Engineer: The target is an Lcl C-terminal domain-containing protein: MIPCLAMARAALGATAWVLPVLCWSQPCELTGWAAGRPEQATQRYQDNGDGTVSDRRASITWMRCAVGQTWAQEHCTGKATRMTRNEASAEMEAFNQSGRHFHDDWRVPSLTELAYISAHGCSPPRTDVRLFPDTPADFFWTSTARRTGGIELDYFALGFGADGLKSSAADAMHHLRLVRTGL

The starting nanobody, numbered sequentially along its chain, is: QVQLQESGGGLVQAGGSLRLSCAVSGSISFIFVTDWYRQAPGKQRELVASLDFYGDTKYADSVKGRFTITRDNAKNTVYLQMNSLKPEDTAVYYCHALALLASGPGELDDYWGQGTQVTVSS

In silico complex, binder last:
Amino acid sequence: MIPCLAMARAALGATAWVLPVLCWSQPCELTGWAAGRPEQATQRYQDNGDGTVSDRRASITWMRCAVGQTWAQEHCTGKATRMTRNEASAEMEAFNQSGRHFHDDWRVPSLTELAYISAHGCSPPRTDVRLFPDTPADFFWTSTARRTGGIELDYFALGFGADGLKSSAADAMHHLRLVRTGL
Amino acid sequence: QVQLQESGGGLVQAGGSLRLSCAVSGSISFIFVTDWYRQAPGKQRELVASLDFYGDTKYADSVKGRFTITRDNAKNTVYLQMNSLKPEDTAVYYCHALALLASGPGELDDYWGQGTQVTVSS
Repeated sequence: MIPCLAMARAALGATAWVLPVLCWSQPCELTGWAAGRPEQATQRYQDNGDGTVSDRRASITWMRCAVGQTWAQEHCTGKATRMTRNEASAEMEAFNQSGRHFHDDWRVPSLTELAYISAHGCSPPRTDVRLFPDTPADFFWTSTARRTGGIELDYFALGFGADGLKSSAADAMHHLRLVRTGL
Repeated sequence: QVQLQESGGGLVQAGGSLRLSCAVSGSISFIFVTDWYRQAPGKQRELVASLDFYGDTKYADSVKGRFTITRDNAKNTVYLQMNSLKPEDTAVYYCHALALLASGPGELDDYWGQGTQVTVSS
């Protein structure tokens, strides 16, 4: 992808040479709100080499793939699963029972945690795809609840596509990215 | 603790302009939405403009094309530029934020300013 206006540079002879309106959106980078520089982002995130990435500042570790995808050679293959909030809890528990990555404390992220891996001023998916490749540009469940005047418990979902934040009933269908506390 | 402080209200003639400011202070982890609401005497509070953390905006139909919500992240301040004001825009204007505190369990909360009066004379 090519930065906007940075490609409107050289004049080519006298015939045609201007690309002032040819603008491609920038890929998202997590440094935009958290650290401000790419070097700081590199120092913050540690690729563990096993399909997880650790955030050294927040002391948490992320699955690089969404649930339903498979980690393979720096990519997330397959289709990410959409699920209800109860199914998200069940996926979390099944993953913990599997013993993968030597931990059994994987969980649904809080809204704050998921917001830390979101990015602004860029084209979807609104995350750093170098850290989170093949991320669906759609909503992901959080563990952050919002009671809305009734018996039913709504949860916030964070969008990595065109839409940002919404409160969803538990039977809505969203993606899941697992996180754990610790490095 | 989080505080929202509005300013910029006052009396203006119809057709005029005002710019409201809402300074957000305190230990905030993240602001997901900032809004402006208004309440005229004898009426219910209504949403005027909304700005989410992606920069997407929404406006009430009655103000579209005349009002613009913006945010200065360096100053942690939200603005409402109000142009082509009408007597019907007379109300108390409230700043609202949906935000997470920098400390605590990570619960979202609603924060409100005290309001600023806008009066548009004919």

Analyst: All structures and binding outcomes here are computed predictions, not measurements.

Engineer: Which direction does binding move with p.Phe30Arg/p.Phe32Trp in the binder's CDR1?

Analyst: Upward, by prediction, so both are kept. Trp32 retains the contacts with target Leu111 and Ala115 and adds Thr112 and Leu165, while Arg30 leaves target Trp33. The larger ring plausibly covers this mostly hydrophobic patch better, though neither substitution is isolated.

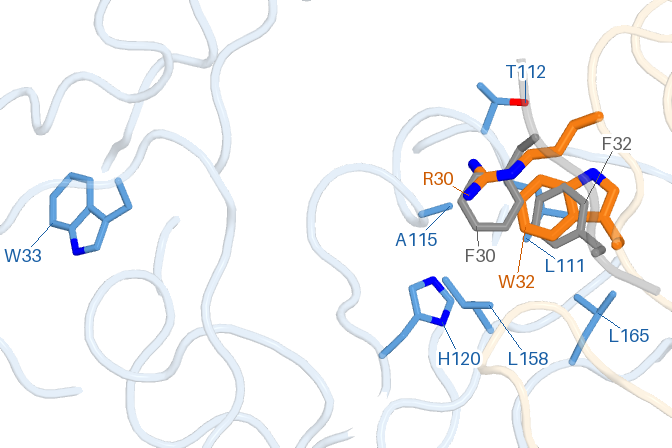
The p.Phe30Arg/p.Phe32Trp sites, old side chains gray and new orange, with target Trp33, Leu111, Ala115 and Leu165 in blue. In every panel, a dashed line is a polar contact in that particular model; the text follows the consensus of the predictions, so the two can differ.

Engineer: Is p.Tyr54Arg, in CDR2, a downgrade from the best design so far?

Analyst: No, a predicted upgrade, and it carries forward. Tyrosine lay against the target loop around His120. Arginine keeps that histidine contact and the hydrogen bond to target Gly159's backbone, and adds one to Ser118. Its bonding apparently outweighs the like charge of nearby target Arg126.

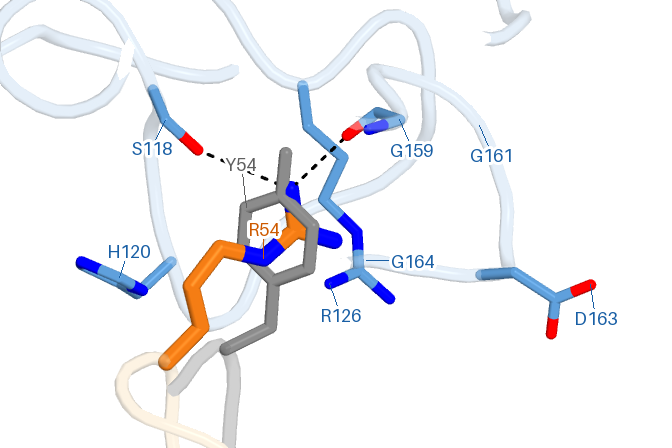
p.Tyr54Arg with target Ser118, His120, Arg126 and Gly159.

Engineer: Briefly: p.Phe53Ala/p.Arg54Tyr/p.Asp109Ser/p.Asp110Glu and binding?

Analyst: Greatly impairs it in the prediction, and the mutant cannot be placed reliably. It gives up Phe53's ring against target Ala115 and Leu158, Arg54's side chain and Asp109's salt bridge to target Arg147. Any of the four substitutions could contribute.

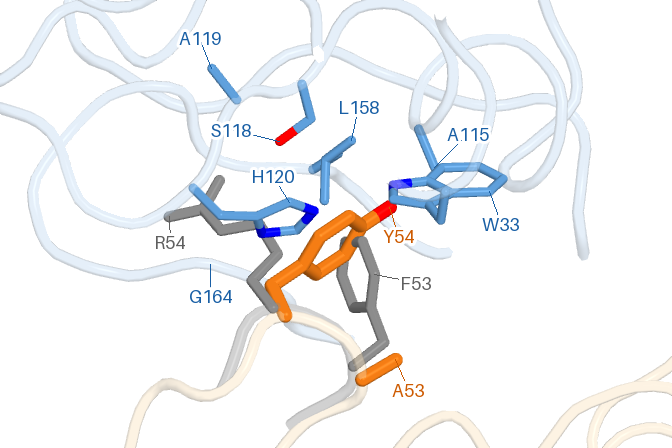
p.Phe53Ala/p.Arg54Tyr laid onto the earlier pose, with target Ala115, His120 and Leu158.

Engineer: Sort CDR3's p.Ala99Ile/p.Leu100Gln/p.Pro105Leu/p.Glu107Val: stronger binder, weaker binder, or no change.

Analyst: Stronger, as modelled, and all four stay. Gln100 gains a hydrogen bond to target Thr112. Val107 rests on target Ala145 and Glu152, where glutamate only grazed the surface, and binder Gly106 now pairs backbones with Ala145. Positions 99 and 105 make no lasting contact; credit belongs to the set.

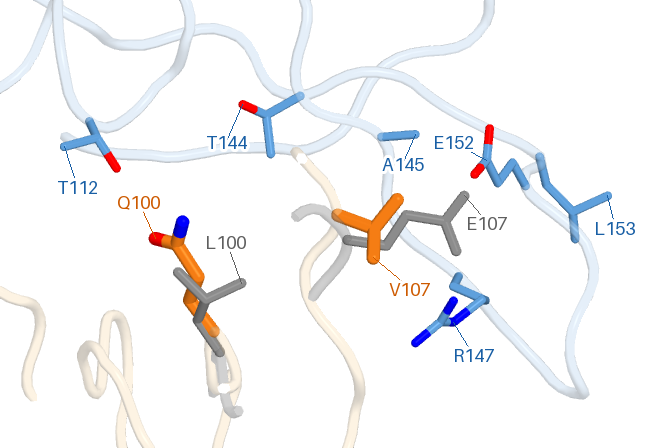
p.Leu100Gln/p.Glu107Val with target Thr112, Ala145 and Glu152.

Engineer: Which way does binding move with p.Arg54Tyr alone?

Analyst: Sharply downward, by prediction. Tyrosine still covers the loop but lacks arginine's hydrogen bonds to target Ser118 and the Asp163 backbone, and binder Phe53 leaves target Ala115. This site seems to prefer several hydrogen-bond donors to a ring.

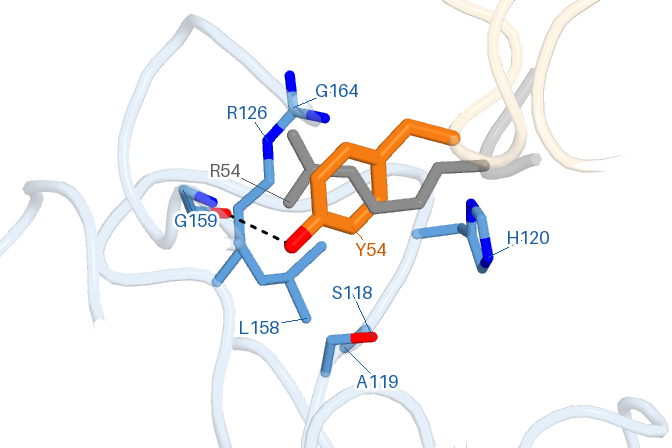
p.Arg54Tyr with target Ser118, Ala119 and His120.

Engineer: Should p.Arg30Lys/p.Arg54Tyr be considered a downgrade?

Analyst: Yes, a predicted downgrade. The same Arg54 bonds disappear, and Lys30 loses a glancing contact with target Ala115. Since tyrosine alone does harm, it is the likelier cause.

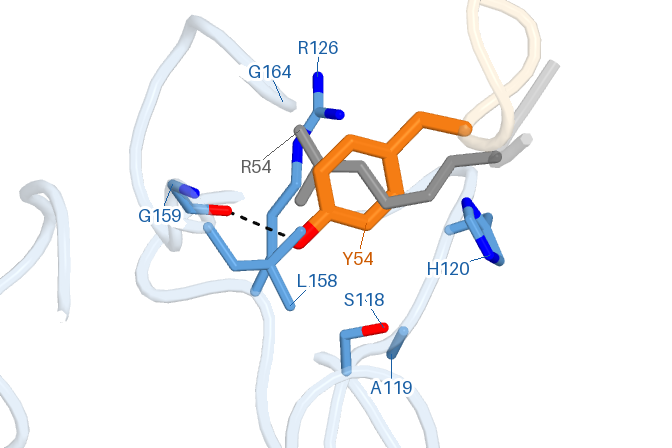
The p.Arg54Tyr site with target Ser118, His120 and Gly159.

Engineer: Briefly: p.Arg54Ser/p.Asp56Gln/p.Leu108Asp/p.Asp110Trp and binding?

Analyst: Severely impairs it, as computed, and the binder sits differently. Arg54's bonds go, as do the salt bridges from Asp56 to target Arg126 and from Asp110 to target Arg146. Position 108 abandons its backbone pairing with the target strand for bonds to Thr112 and Thr144, which apparently cannot compensate.

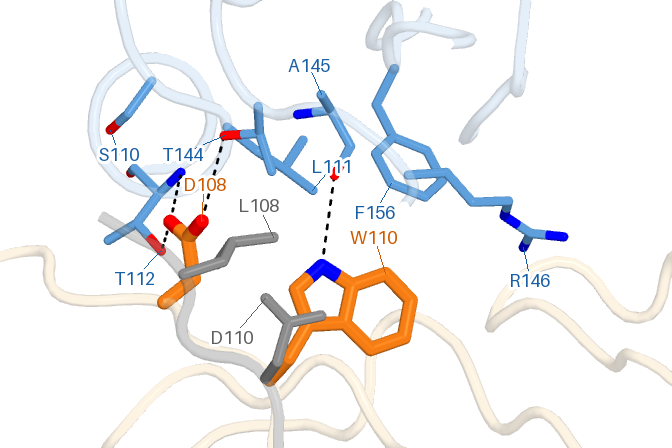
p.Leu108Asp/p.Asp110Trp, the old binder laid onto the new pose, with target Thr112, Arg146 and Phe156.

Engineer: Sort p.Arg54Met/p.Gln100Leu: stronger, weaker, or no change.

Analyst: A weaker predicted binder. Methionine fits against the loop but loses the bonds to target Ser118, Gly159 and Asp163, and leucine loses the one to target Thr112. Both put nonpolar side chains where polar ones seem useful.

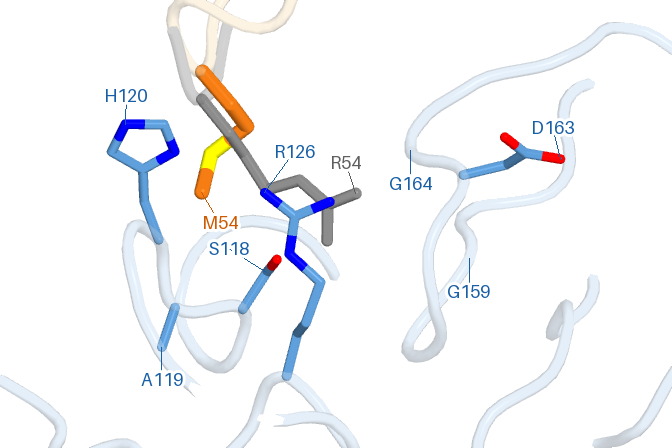
p.Arg54Met with target Ser118, His120 and Asp163.

Engineer: Which direction does binding take with p.Ala102Pro/p.Gly104Asn in CDR3?

Analyst: Upward in the prediction, making this the best design so far. Neither position had a steady contact; now Asn104 brushes target Arg147, and binder Phe53 gains target Leu165. Adding proline and removing glycine may stiffen the loop, but the contacts explain little.

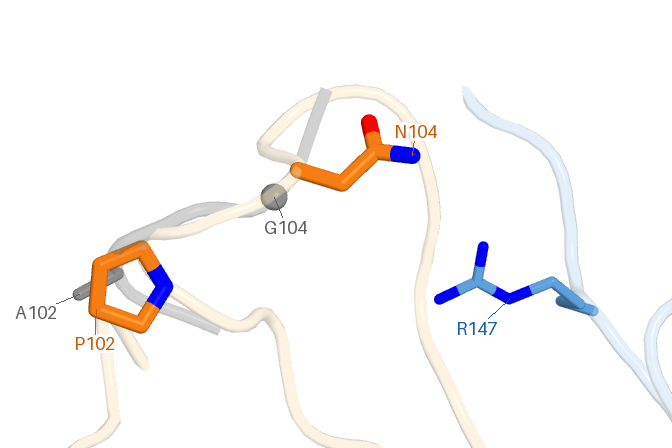
p.Ala102Pro/p.Gly104Asn with target Arg147.

Engineer: Is p.Lys58Tyr/p.Val107Leu a downgrade from that?

Analyst: No, essentially a lateral move in predicted binding, and it is not adopted. Position 58 loses only a faint contact with target Asp163. Leu107 stays on the target strand, trading Glu152 for Arg146, though binder Leu108 loses its backbone bond to target Arg147.

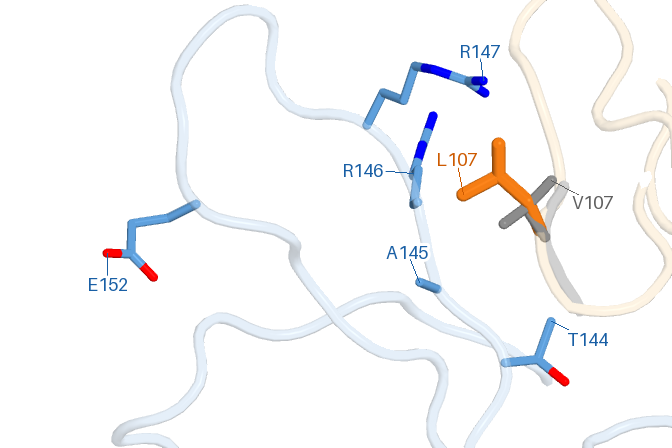
p.Val107Leu with target Ala145, Arg146, Arg147 and Glu152.

Engineer: Briefly: p.Ser29Phe/p.Leu98Phe and binding?

Analyst: Impairs it heavily, as modelled. Position 29 has no steady contact either way. Leu98 nestled against target Arg146 and Phe156, whereas phenylalanine holds neither. The pose shifts and binder Asp110 loses its salt bridge, suggesting the ring is too bulky.

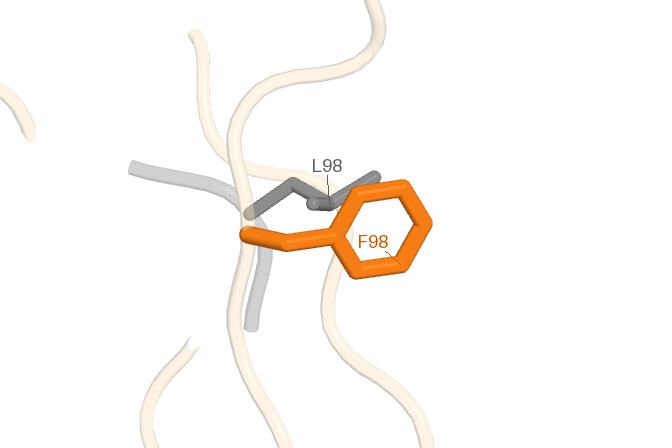
p.Leu98Phe, with the old binder laid onto the new pose.

Engineer: Which bin for p.Leu101Asp/p.Gly106Asp: stronger, weaker, or no change?

Analyst: No real predicted change, so neither is kept. Asp101 gains a salt bridge to target Arg147, and position 106 retains its backbone bond to target Ala145. Binder Val107 loses target Glu152, perhaps offsetting the gain.

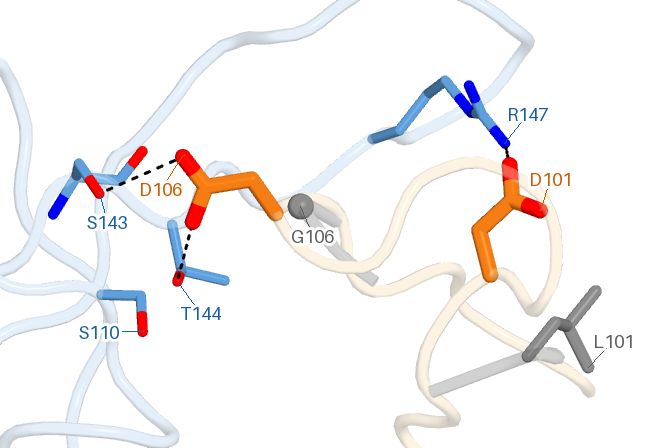
p.Leu101Asp/p.Gly106Asp with target Thr144 and Arg147.

Engineer: Where does binding go with p.Asp52Arg/p.Phe53Gln/p.Val107Thr/p.Asp109Trp?

Analyst: Far downward, by prediction. Gln53 loses the hydrophobic contacts with target Ala115, Leu158 and Leu165. Thr107 keeps only target Arg147, which Trp109 touches without the former salt bridge. Arg52 finds no steady partner, and binder Asp56 loses its salt bridge too. The blame cannot be apportioned.

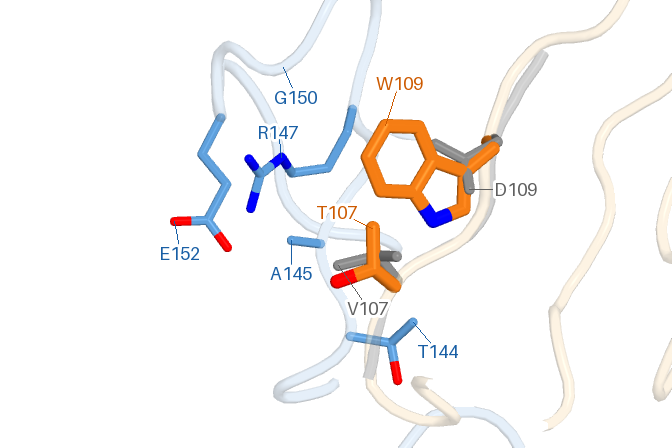
p.Val107Thr/p.Asp109Trp with target Ala145, Arg147 and Glu152.

Engineer: Does p.Asp52Glu/p.Asp110Leu count as a downgrade?

Analyst: Yes, a large predicted one. Glu52 gains a bond to target Leu165's backbone, but Leu110 cannot form the salt bridge with target Arg146. Binder Arg54 also loses its bond to target Ser118, so both CDR2 and CDR3 may suffer.

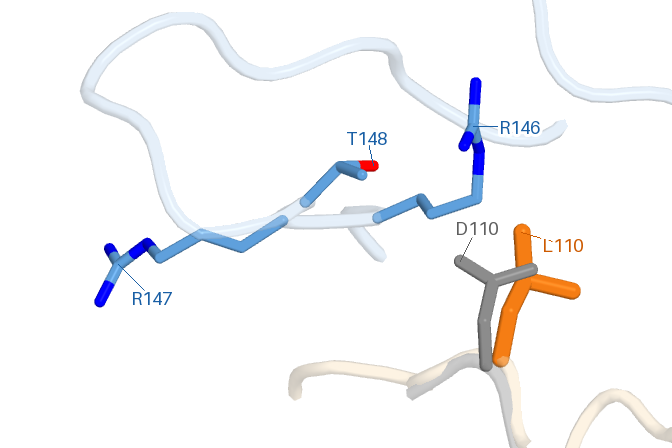
p.Asp110Leu with target Arg146, Arg147 and Thr148.

Engineer: Briefly: p.Gly106Asn/p.Asp110Thr and binding?

Analyst: Impairs it, as computed. Asn106 preserves the backbone bond to target Ala145, while neutral Thr110 merely skims target Arg146. The missing salt bridge is a plausible cause, alongside lost packing at binder Phe53, Leu98 and Val107.

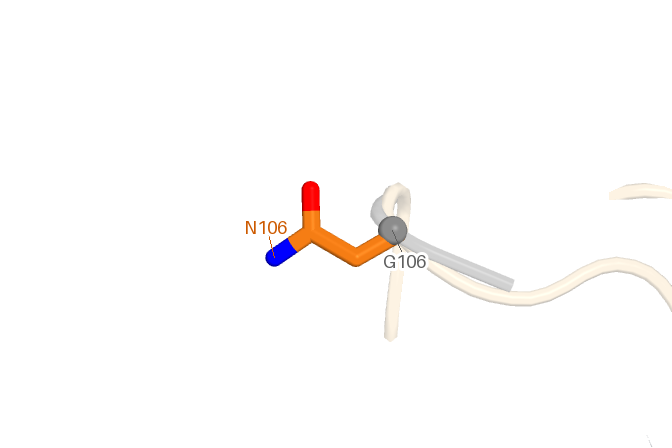
The binder's p.Gly106Asn site.

Engineer: Sort p.Trp32Phe/p.Asp52Phe/p.Phe53Ile/p.Gly106Trp: stronger, weaker, or no change.

Analyst: Much weaker, by prediction. Phe32 loses target Ala115 and Leu165, Ile53 disengages, and binder Arg54 rearranges away from target His120 and Gly159. Phe52 does reach Leu165, and Trp106 keeps its backbone bond, but poorer coverage of the hydrophobic patch probably matters more.

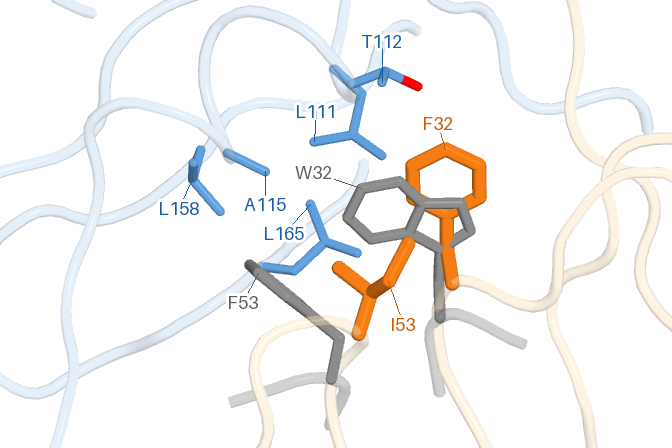
p.Trp32Phe/p.Phe53Ile with target Leu111, Ala115, Leu158 and Leu165.

Engineer: Which direction does binding move with p.Asp110Glu?

Analyst: Downward, as modelled. Glutamate keeps the salt bridge to target Arg146 and even adds hydrogen bonds to Arg147 and Thr148. However, binder Leu98 loses target Arg146, and binder Phe53 loses target Leu165. The extra length may disturb the fit, so charge alone seems insufficient.

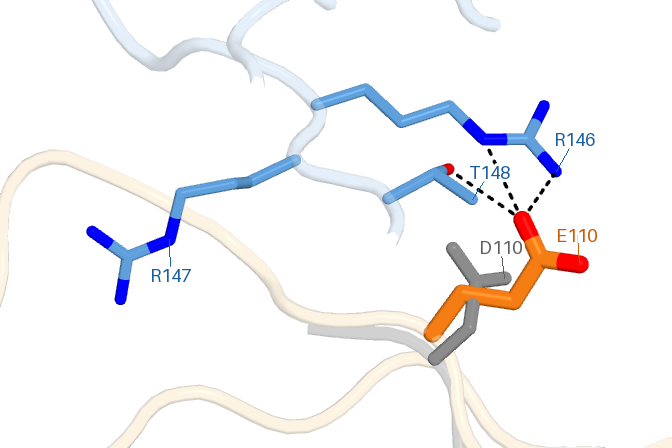
p.Asp110Glu with target Arg146, Arg147 and Thr148.

Engineer: Is p.Trp32Ala/p.Val107Arg a downgrade from the best design so far?

Analyst: Yes, a predicted downgrade. Alanine hardly reaches the patch that tryptophan covered. Arg107 puts a positive charge beside target Arg147, which loses its backbone bond with binder Leu108. Lost packing and repulsion could both contribute.

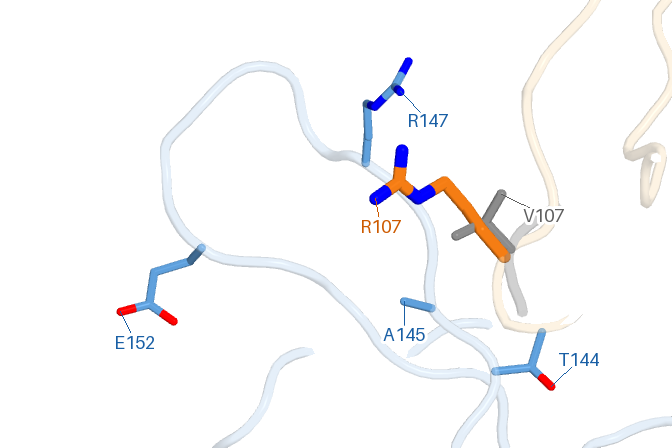
p.Val107Arg with target Ala145, Arg147 and Glu152.

Engineer: Which design is best overall?

Analyst: The one carrying p.Phe30Arg/p.Phe32Trp/p.Tyr54Arg/p.Ala99Ile/p.Leu100Gln/p.Ala102Pro/p.Gly104Asn/p.Pro105Leu/p.Glu107Val. It is predicted to bind far better than the start, with a confidently modelled interface: QVQLQESGGGLVQAGGSLRLSCAVSGSISRIWVTDWYRQAPGKQRELVASLDFRGDTKYADSVKGRFTITRDNAKNTVYLQMNSLKPEDTAVYYCHALIQLPSNLGVLDDYWGQGTQVTVSS

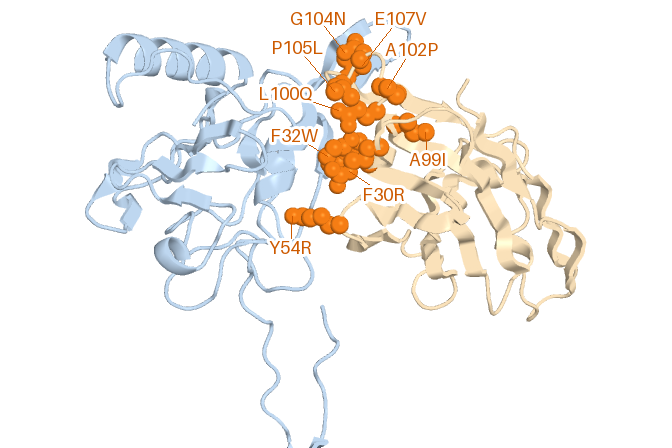
The final complex, target pale blue and binder pale orange, with side chains that differ from the start as orange spheres.

Engineer: What does this target want from a binder?

Analyst: The predictions favor large aromatics, Trp32 and Phe53, over target Leu111, Ala115, Leu158 and Leu165. The clearest single preference is binder Arg54, donating hydrogen bonds to target Ser118 and the Gly159 and Asp163 backbones.

In CDR3, they favor polar Gln100 beside target Thr112, modest aliphatic side chains at 98, 107 and 108, and backbone pairing with target Ala145 and Arg147. Binder aspartates 56, 109 and 110 meet target Arg126, Arg147 and Arg146, respectively.

They disfavor tyrosine at 54 and even a longer acid at 110. With less certainty, because those substitutions come in groups, they also argue against shrinking the aromatics, removing those aspartates' charges, a ring at 98 or a positive charge at 107.